# Designing a minibinder against FlgN

The target was flagellar protein FlgN from Bacillaceae.

Target sequence: MSAATIIKQLDQLIQLHSSLHKLTAQKTEAIKTNDIDSLNTLLNAEQKHVKAIEQIESARQQEVIKLLAAHNRQTSDDFQDVLEVAAEKDKQQLISKRDQLLHIIEELKNQNSLNQQLIFHSLQYINISLDMLRPQNQQANFNYEKPAAAKQGLVNRAMFDSKA

Starting binder: MEEEERERERERILELALKFFKQLVVQIQQIKLDMLISLADARLEGGDPREKAAEEDEEVEVQIERMLKKAVEKYIEVLKEYDKFKEEE

Co-folded model of the target and the binder:
């Protein structure tokens, strides 16, 4: 069984993550200018990309399971295991696509971190402004609670807790 | 006169509340995007996703979806109040 389908799925993921990165860069400008209409449009486009990424990733996991089972391996979705069983002709493409995808993921993580900081500061400003306009004993309930201790991908979000 | 000032103050509060809840929805979507990126990163790094970590990620996913639902509900609630206020002028 060839890794050709997995290589194609990695290409699709690279394309989707690259497109998503462009959207997150556009979102940075929309956040800075408080452009609500652009933010709505970008949110919808991002949701479509996330759904497409989840679908391709799910299909890729199934192809990895099939490939490893054909070589008598039970597995988690470990890229190293795929490399060990892949035909030699496919190994270089697998490594190249993995490296490309990891690169765009790193750029996406950086852009997303910036956007989270900008949104956090915008939320603090609006919250302070609402407090200054608050009538007596009327306080809008802006209860924003972070999820319980999440994995490392969410660690920086604790910094966006505005309870202080 | 005092009534006009109260109406303008209420309008400002509603506009800021709309901005707040819209930005909150954006923030929650950013958290969801980060989670997707982290899962893809773990699978590609050649790491072994731990079963315990996967269970924690599922719990976080449920909490994120709940937060998003609440934020959207609040946004719609404020939007209805704003529309009602503008009709009454």
């Amino acid at each position: 069984m060839s890794a050709a389908t997995i290589i194609k799925q990695l290409d699709q993921l690279i394309q989707l993550h690259s497109s998503l990165h462009k959207l997150t860069a556009q979102k940075t400008e929309a956040i800075k200018t408080n452009d609500i209409d652009s933010l709505n449009t970008l949110l919808n486009a991002e949701q479509k990309h996330v759904k497409a990424i989840e679908q391709i990733e799910s299909a890729r996991q199934q192809e990895v399971i099939k490939l490893l089972a054909a070589h008598n391996r039970q597995t988690s979705d470990d890229f190293q295991d795929v490399l060990e069983v892949a035909a030699e002709k496919d190994k270089q493409q697998l490594i190249s696509k993995r490296d490309q995808l990891l690169h765009i993921i790193e750029e996406l993580k950086n852009q997303n971190s910036l956007n989270q900081q900008l949104i956090f500061h915008s939320l603090q400003y609006i919250n302070i402004s609402l407090d200054m306009l608050r009538p007596q004993n009327q306080q809008a309930n802006f209860n924003y609670e972070k999820p319980a201790a999440a994995k490392q991908g969410l660690v920086n979000r604790a910094m966006f807790d505005s309870k202080a | 006169m005092e009534e006009e000032e109260r109406e303008r103050e209420r309008e400002r509060i509603l506009e800021l509340a709309l901005k707040f809840f819209k930005q909150l929805v954006v923030q929650i979507q950013q958290i969801k995007l980060d989670m997707l990126i982290s899962l893809a990163d773990a699978r590609l790094e050649g790491g072994d996703p731990r079963e315990k970590a996967a269970e924690e990620d599922e719990e976080v996913e449920v909490q994120i979806e709940r937060m998003l639902k609440k934020a959207v509900e609040k946004y719609i609630e404020v939007l209805k109040e704003y529309d009602k206020f503008k009709e009454e002028e």

Every structure and effect reported here came from computational prediction, and none was measured.

## 1. Gln29→Phe

Replacing Gln29 with Phe, in the binder's first helix, was predicted to weaken binding. The glutamine had rested against Leu43 of the target, whereas the mutant could not be placed on FlgN with confidence. A rigid aromatic ring may have been too bulky for this spot, although no reliable structure showed a clash. The starting design remained the current lead.

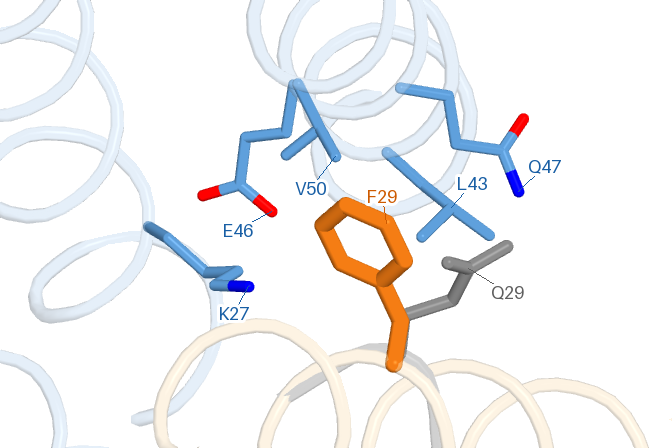
Gln29→Phe near target Lys27, Leu43, Glu46, Gln47 and Val50, with the old side chain in gray, the new one in orange and target residues in blue. Only one of the repeated predictions is pictured each time, with dashes for its possible hydrogen bonds; some don't hold up in repeat predictions, and the text doesn't count them.

## 2. Leu16→Val

Leu16→Val, also in the first helix, left predicted binding essentially unchanged. Leucine had reached across Ile126, Ser129 and Leu130 of the target. The shorter valine touched only Leu130, and the binder moved somewhat on the surface. That adjustment may have offset the lost packing, but it brought no advantage, and Leu16 stayed.

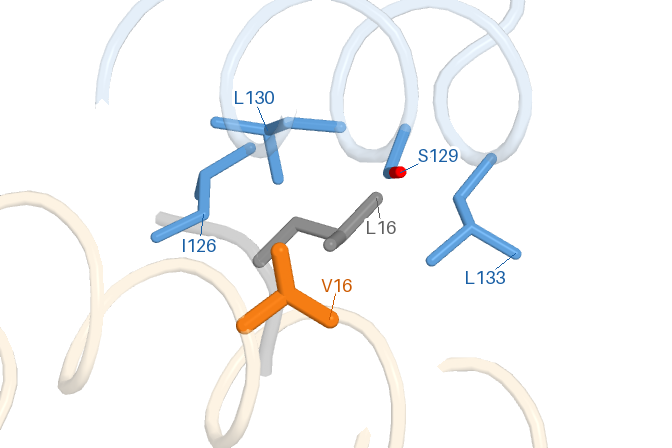
Leu16→Val beside target Ile126, Ser129, Leu130 and Leu133.

## 3. Ile28→Tyr, Gln30→Asp and Leu36→Arg

The calculation favored a mutant combining Ile28→Tyr, Gln30→Asp and Leu36→Arg in the first helix. Gln30 had hydrogen-bonded to target Lys27 and Asn112 and lain against Gln116. Asp30 formed a salt bridge with Lys27, kept a backbone hydrogen bond to Asn112 and packed against Asn112 and Gln116, though it also brought a negative charge close to the target's Glu46.

At position 36, leucine had touched target Val50, while arginine lay along Glu54 and formed a salt bridge with it. Neither Ile28 nor Tyr28 had a lasting contact with FlgN. Elsewhere, binder Val26 picked up target Lys27. Charge pairing was a plausible source of the gain, but the replacements were not tested separately. All three entered the current lead.

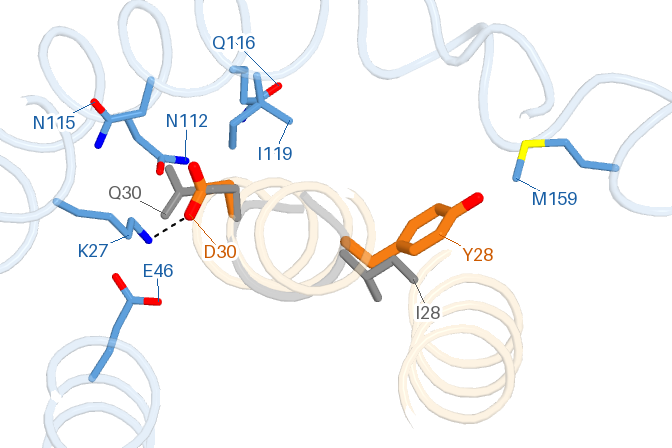
Gln30→Asp and Ile28→Tyr, shown with target residues including Lys27, Glu46, Asn112 and Gln116.

## 4. Gln27→Ala

Trimming the binder's Gln27 to Ala was predicted to strengthen binding. In the current lead, the glutamine had touched target Ile119 and Tyr144 and hydrogen-bonded to the latter. Alanine kept only Ile119, while binder Phe20 gained contact with target Asn127. A small side chain, well suited to a helix, may have let the binder settle more comfortably, outweighing the lost hydrogen bond. Ala27 was carried forward.

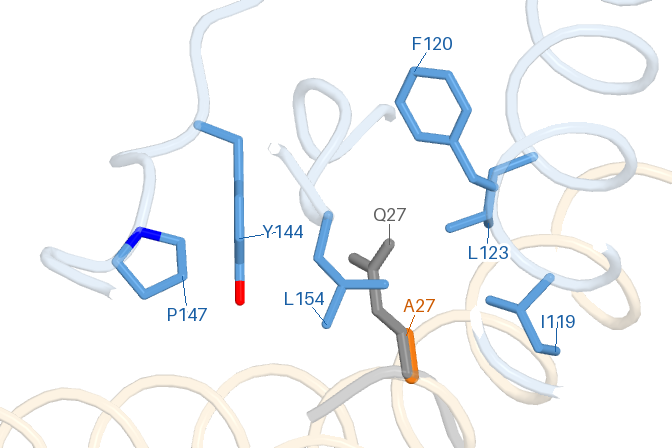
Gln27→Ala among target residues including Ile119, Phe120, Leu123 and Tyr144.

## 5. Gln29→Phe

Tried on the updated lead, Gln29→Phe was strongly disfavored by the calculation. By now the glutamine lay against both Leu43 and Gln47 of the target and hydrogen-bonded to Gln47. With phenylalanine, the model again found no dependable binding arrangement. The ring could not supply that hydrogen bond, which may explain why the penalty was larger this time. Gln29 was retained.

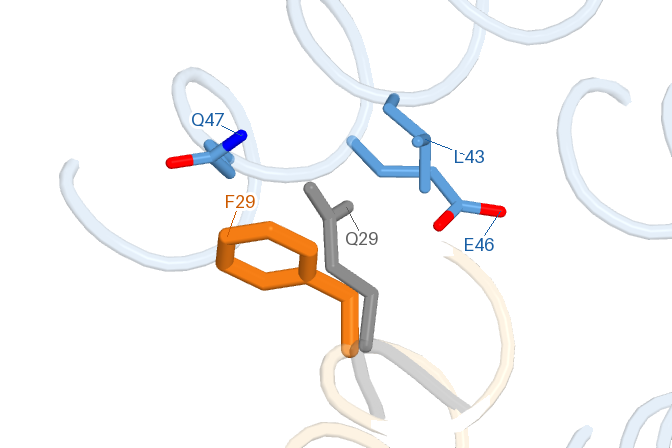
Gln29→Phe next to target Leu43, Glu46 and Gln47.

## 6. Lys19→Arg

Exchanging Lys19 for Arg in the first helix made no appreciable difference to predicted binding. Lysine had touched target Asn34, and arginine reached Ile126 as well. However, the binder shifted: Lys22 left target Leu39, Gln23 lost its hydrogen bond to the backbone of target Ile31, and Leu24 left target Tyr144. The local gain and these losses apparently canceled, and the current lead kept Lys19.

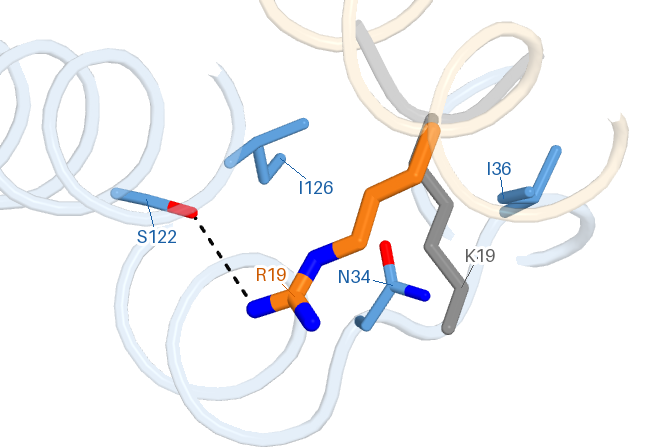
Lys19→Arg with target Asn34, Ile36, Ser122 and Ile126.

## 7. Phe21→Val

Phe21→Val, in the first helix, was predicted to weaken binding sharply, and the mutant had no convincing placement on FlgN. The contacts did not explain this. Phe21 had touched target Phe142 in the starting design but had no consistent partner in the current lead. The ring may have supported the binder's own fold, or the β-branched valine may have suited the helix poorly. The replacement was dropped.

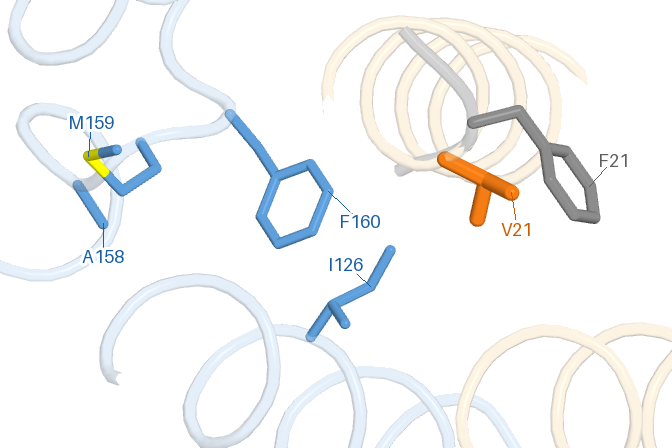
Phe21→Val shown with target Ile126, Ala158, Met159 and Phe160.

## 8. Ala17→Glu and Leu33→Asp

Together, Ala17→Glu and Leu33→Asp in the first helix strengthened predicted binding. Ala17 had only grazed target Leu130. The longer glutamate lay against Leu130 and Phe142 and formed a salt bridge with Arg134, so both its carbon chain and its charge found partners. Leu33 had touched target Asn112, whereas Asp33 met Val50 and sat near the like-charged Glu46, which was not an obvious benefit.

The binder also repositioned. Its Lys19 reached target Ile126, Ala27 reached Phe120, and Tyr28 hydrogen-bonded to the backbone of Glu145. In exchange, binder Lys22 lost target Leu39, and Gln23 lost target Leu123 and its bond to the Ile31 backbone. Glu17 offered the easier chemical explanation, but the gain belonged to the pair, and both joined the current lead.

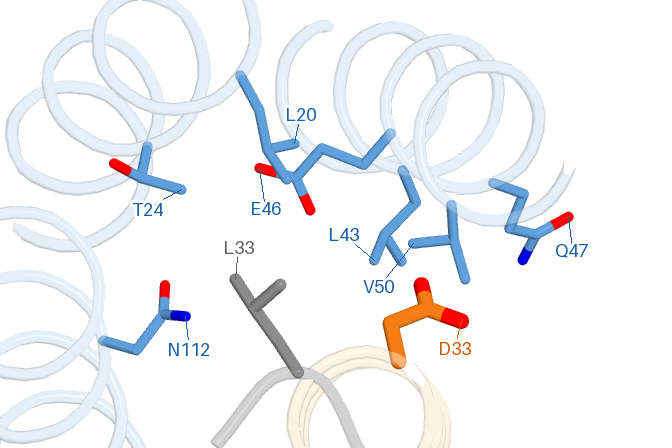
Leu33→Asp amid target residues including Leu43, Glu46, Val50 and Asn112.

## 9. Glu17→Asp, Phe20→Trp and Gln63→Glu

The calculation heavily disfavored Glu17→Asp and Phe20→Trp in the first helix, combined with Gln63→Glu in the second. The binder adopted a different pose. Phe20 had nestled among target Leu123, Ile126, Asn127, Phe142 and Tyr144, but Trp20 lay against target Ile31, Asn34, Ile36 and Leu39 and hydrogen-bonded to Asn34. Asp17 only brushed Ile126 and Ser129 of FlgN, without the Arg134 salt bridge. Position 63 made no stable contact in either form.

Tryptophan may have been too large for the original site and aspartate too short to reach Arg134, but their effects could not be separated. None of the three was kept.

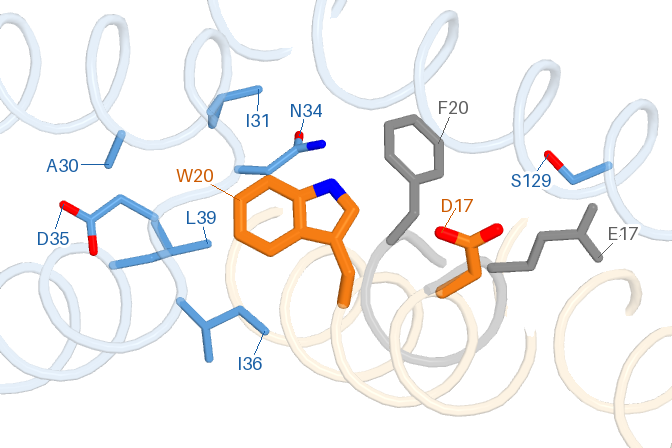
Phe20→Trp and Glu17→Asp, with the old binder overlaid on the new pose, near target residues including Ile31, Asn34, Ile36, Leu39 and Ser129.

## 10. Ala40→Leu

Binding was predicted to strengthen with Ala40→Leu, toward the far end of the first helix. Alanine had touched target Glu54, while leucine packed against Ile105, probably a better match for a nonpolar side chain.

With the accompanying shift, binder Lys19 traded target Ile126 for Ile36, Lys22 recovered Leu39, and Gln23 regained its hydrogen bond to the backbone of target Ile31. Binder Phe20 lost Tyr144 and Leu24 lost Leu123, so the gain involved more than local packing. This mutant became the current lead.

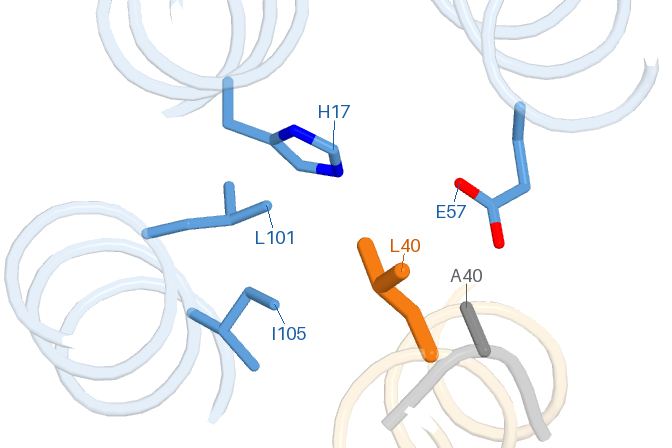
Ala40→Leu, with the old binder overlaid on the new pose, beside target His17, Glu57, Leu101 and Ile105.

## 11. Phe20→Gln and Asp30→Glu

Pairing Phe20→Gln with Asp30→Glu produced a large drop in predicted binding. Gln20 gave up the phenylalanine's site among target Leu123, Ile126, Asn127 and Phe142 and touched Ser129 and Leu130 instead. Glu30 preserved the salt bridge to target Lys27, stayed near Glu46 and added contact with Leu43.

The binder slid, so that its Leu16 and Glu17 met target Leu133 and Phe21 met Leu130, while Arg12 and Ile13 lost Leu133 and Ile13 also left Arg134. Since the charge pairing at position 30 survived, removal of the aromatic ring seemed the likelier cause, though it was not isolated here. Both replacements were discarded.

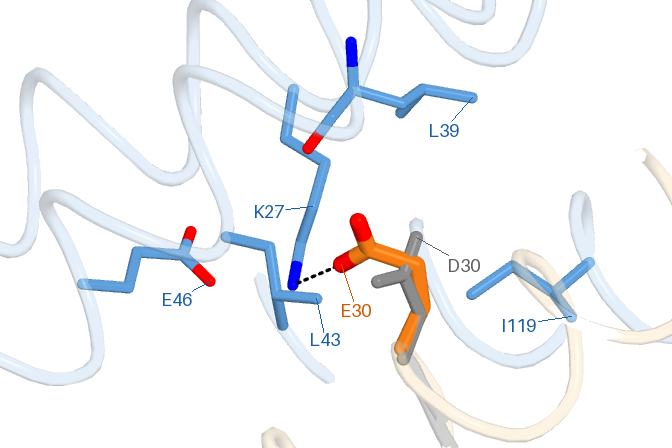
Asp30→Glu, with the old binder overlaid on the new pose, among target Lys27, Leu39, Leu43, Glu46 and Ile119.

## 12. Leu24→Glu

Leu24→Glu was disfavored by the calculation. The leucine, in the first helix, had rested on target Tyr144. In the mutant the binder docked differently, and glutamate made only glancing contact with target Leu123, Ile126, Asn127 and Leu130. These largely nonpolar surroundings probably offered little to compensate a carboxylate for shedding water. Leu24 remained.

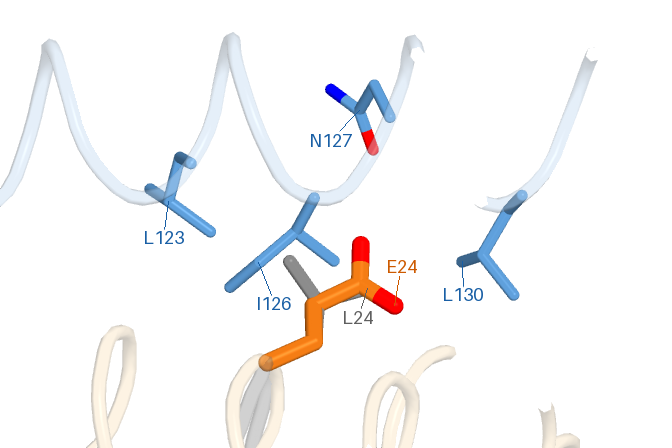
Leu24→Glu, with the old binder overlaid on the new pose, near target Leu123, Ile126, Asn127 and Leu130.

## 13. Glu17→Gln and Arg36→Leu

A mutant carrying Glu17→Gln and Arg36→Leu was predicted to bind more weakly than the current lead. Neutral Gln17 still touched target Leu130 but lost Phe142 and the Arg134 salt bridge. Arg36, which by this stage hydrogen-bonded to target His17 and lay against Ile53, gave way to a leucine touching Glu54.

Binder Gln23 also lost its packing on target Ile31, Tyr28 lost Tyr144 and its bond to the Glu145 backbone, and Asp33 came near target Glu46. The result was consistent with useful polar interactions at positions 17 and 36, without showing which mattered more. The current lead was unchanged.

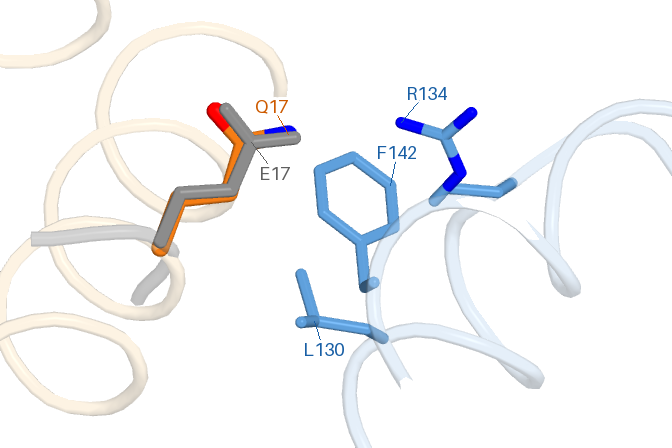
Glu17→Gln with target Leu130, Arg134 and Phe142.

## 14. Phe20→Lys

On its own, Phe20→Lys was predicted to weaken binding greatly. The binder took up another pose, in which lysine touched only target Asn34 and the packing on Leu123, Ile126, Asn127 and Phe142 was gone. A flexible, charged side chain was presumably a poor substitute for a flat ring in this mostly hydrophobic site. This single replacement gave the clearest support for Phe20, which was kept.

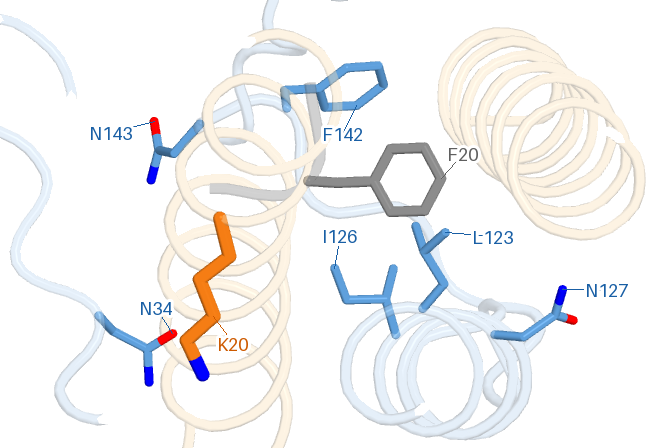
Phe20→Lys shown with target residues including Asn34, Leu123, Ile126, Asn127 and Phe142.

## 15. Arg66→Glu

The calculation strongly disfavored Arg66→Glu in the second helix. Neither side chain contacted FlgN consistently, so direct interactions did not account for the result. Elsewhere, binder Lys19 lost target Ile36, and Gln23 lost its packing and hydrogen bond with target Ile31. Binder Ala27 gained Phe120, Tyr28 gained Pro147, and Asp33 approached target Glu46. Reversing the charge may have disturbed the binder's own helices or introduced longer-range repulsion. Arg66 stayed.

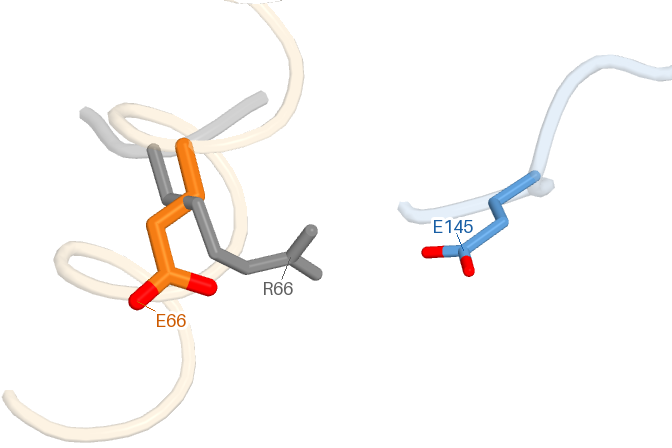
Arg66→Glu shown with target Glu145.

## The final design

The best design overall was mutant 10, which carried Ala17→Glu, Gln27→Ala, Ile28→Tyr, Gln30→Asp, Leu33→Asp, Leu36→Arg and Ala40→Leu. It was predicted to bind far more strongly than the starting design, and its interface was modelled with confidence.

Final binder: MEEEERERERERILELELKFFKQLVVAYQDIKDDMRISLLDARLEGGDPREKAAEEDEEVEVQIERMLKKAVEKYIEVLKEYDKFKEEE

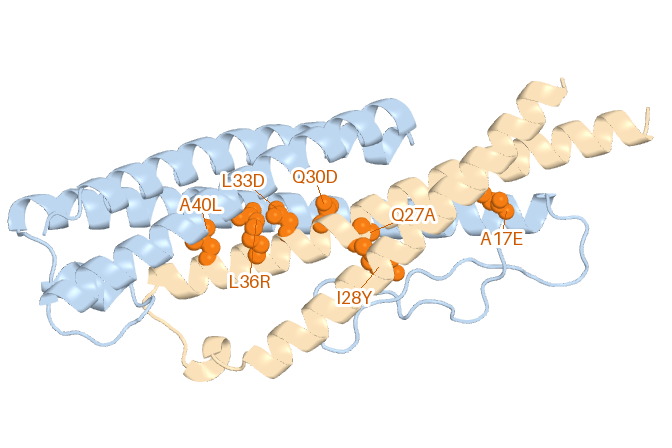
The whole final complex, with the target in pale blue, the binder in pale orange and side chains that differ from the start as orange spheres.

## What FlgN wanted from a binder

The predictions favored a long first helix with hydrophobic patches toward both ends. Near one end, binder Phe20, flanked by Leu16 and Leu24, covered the target's Leu123–Leu130 stretch, Phe142 and Tyr144. Near the other, binder Ile37, Leu40 and Leu44 met the nonpolar face around target Leu101, Leu102, Ile105 and Leu108, though only position 40 was varied there. The second helix added contacts with the target's Glu145–Ala150 loop.

Between and beside these patches, the favored designs had a small residue at binder position 27 and glutamine at 29. They also matched polar partners: binder Glu17 with target Arg134, Asp30 with Lys27, and Arg36 with His17. Those three were only changed alongside other replacements, so their individual value remained uncertain.

The calculations argued against phenylalanine at binder position 29, a negative charge at 24, and replacing Phe20, for which every mutant tried fared much worse. They also disfavored Phe21→Val and Arg66→Glu, showing that a residue with no lasting target contact was not necessarily free to change.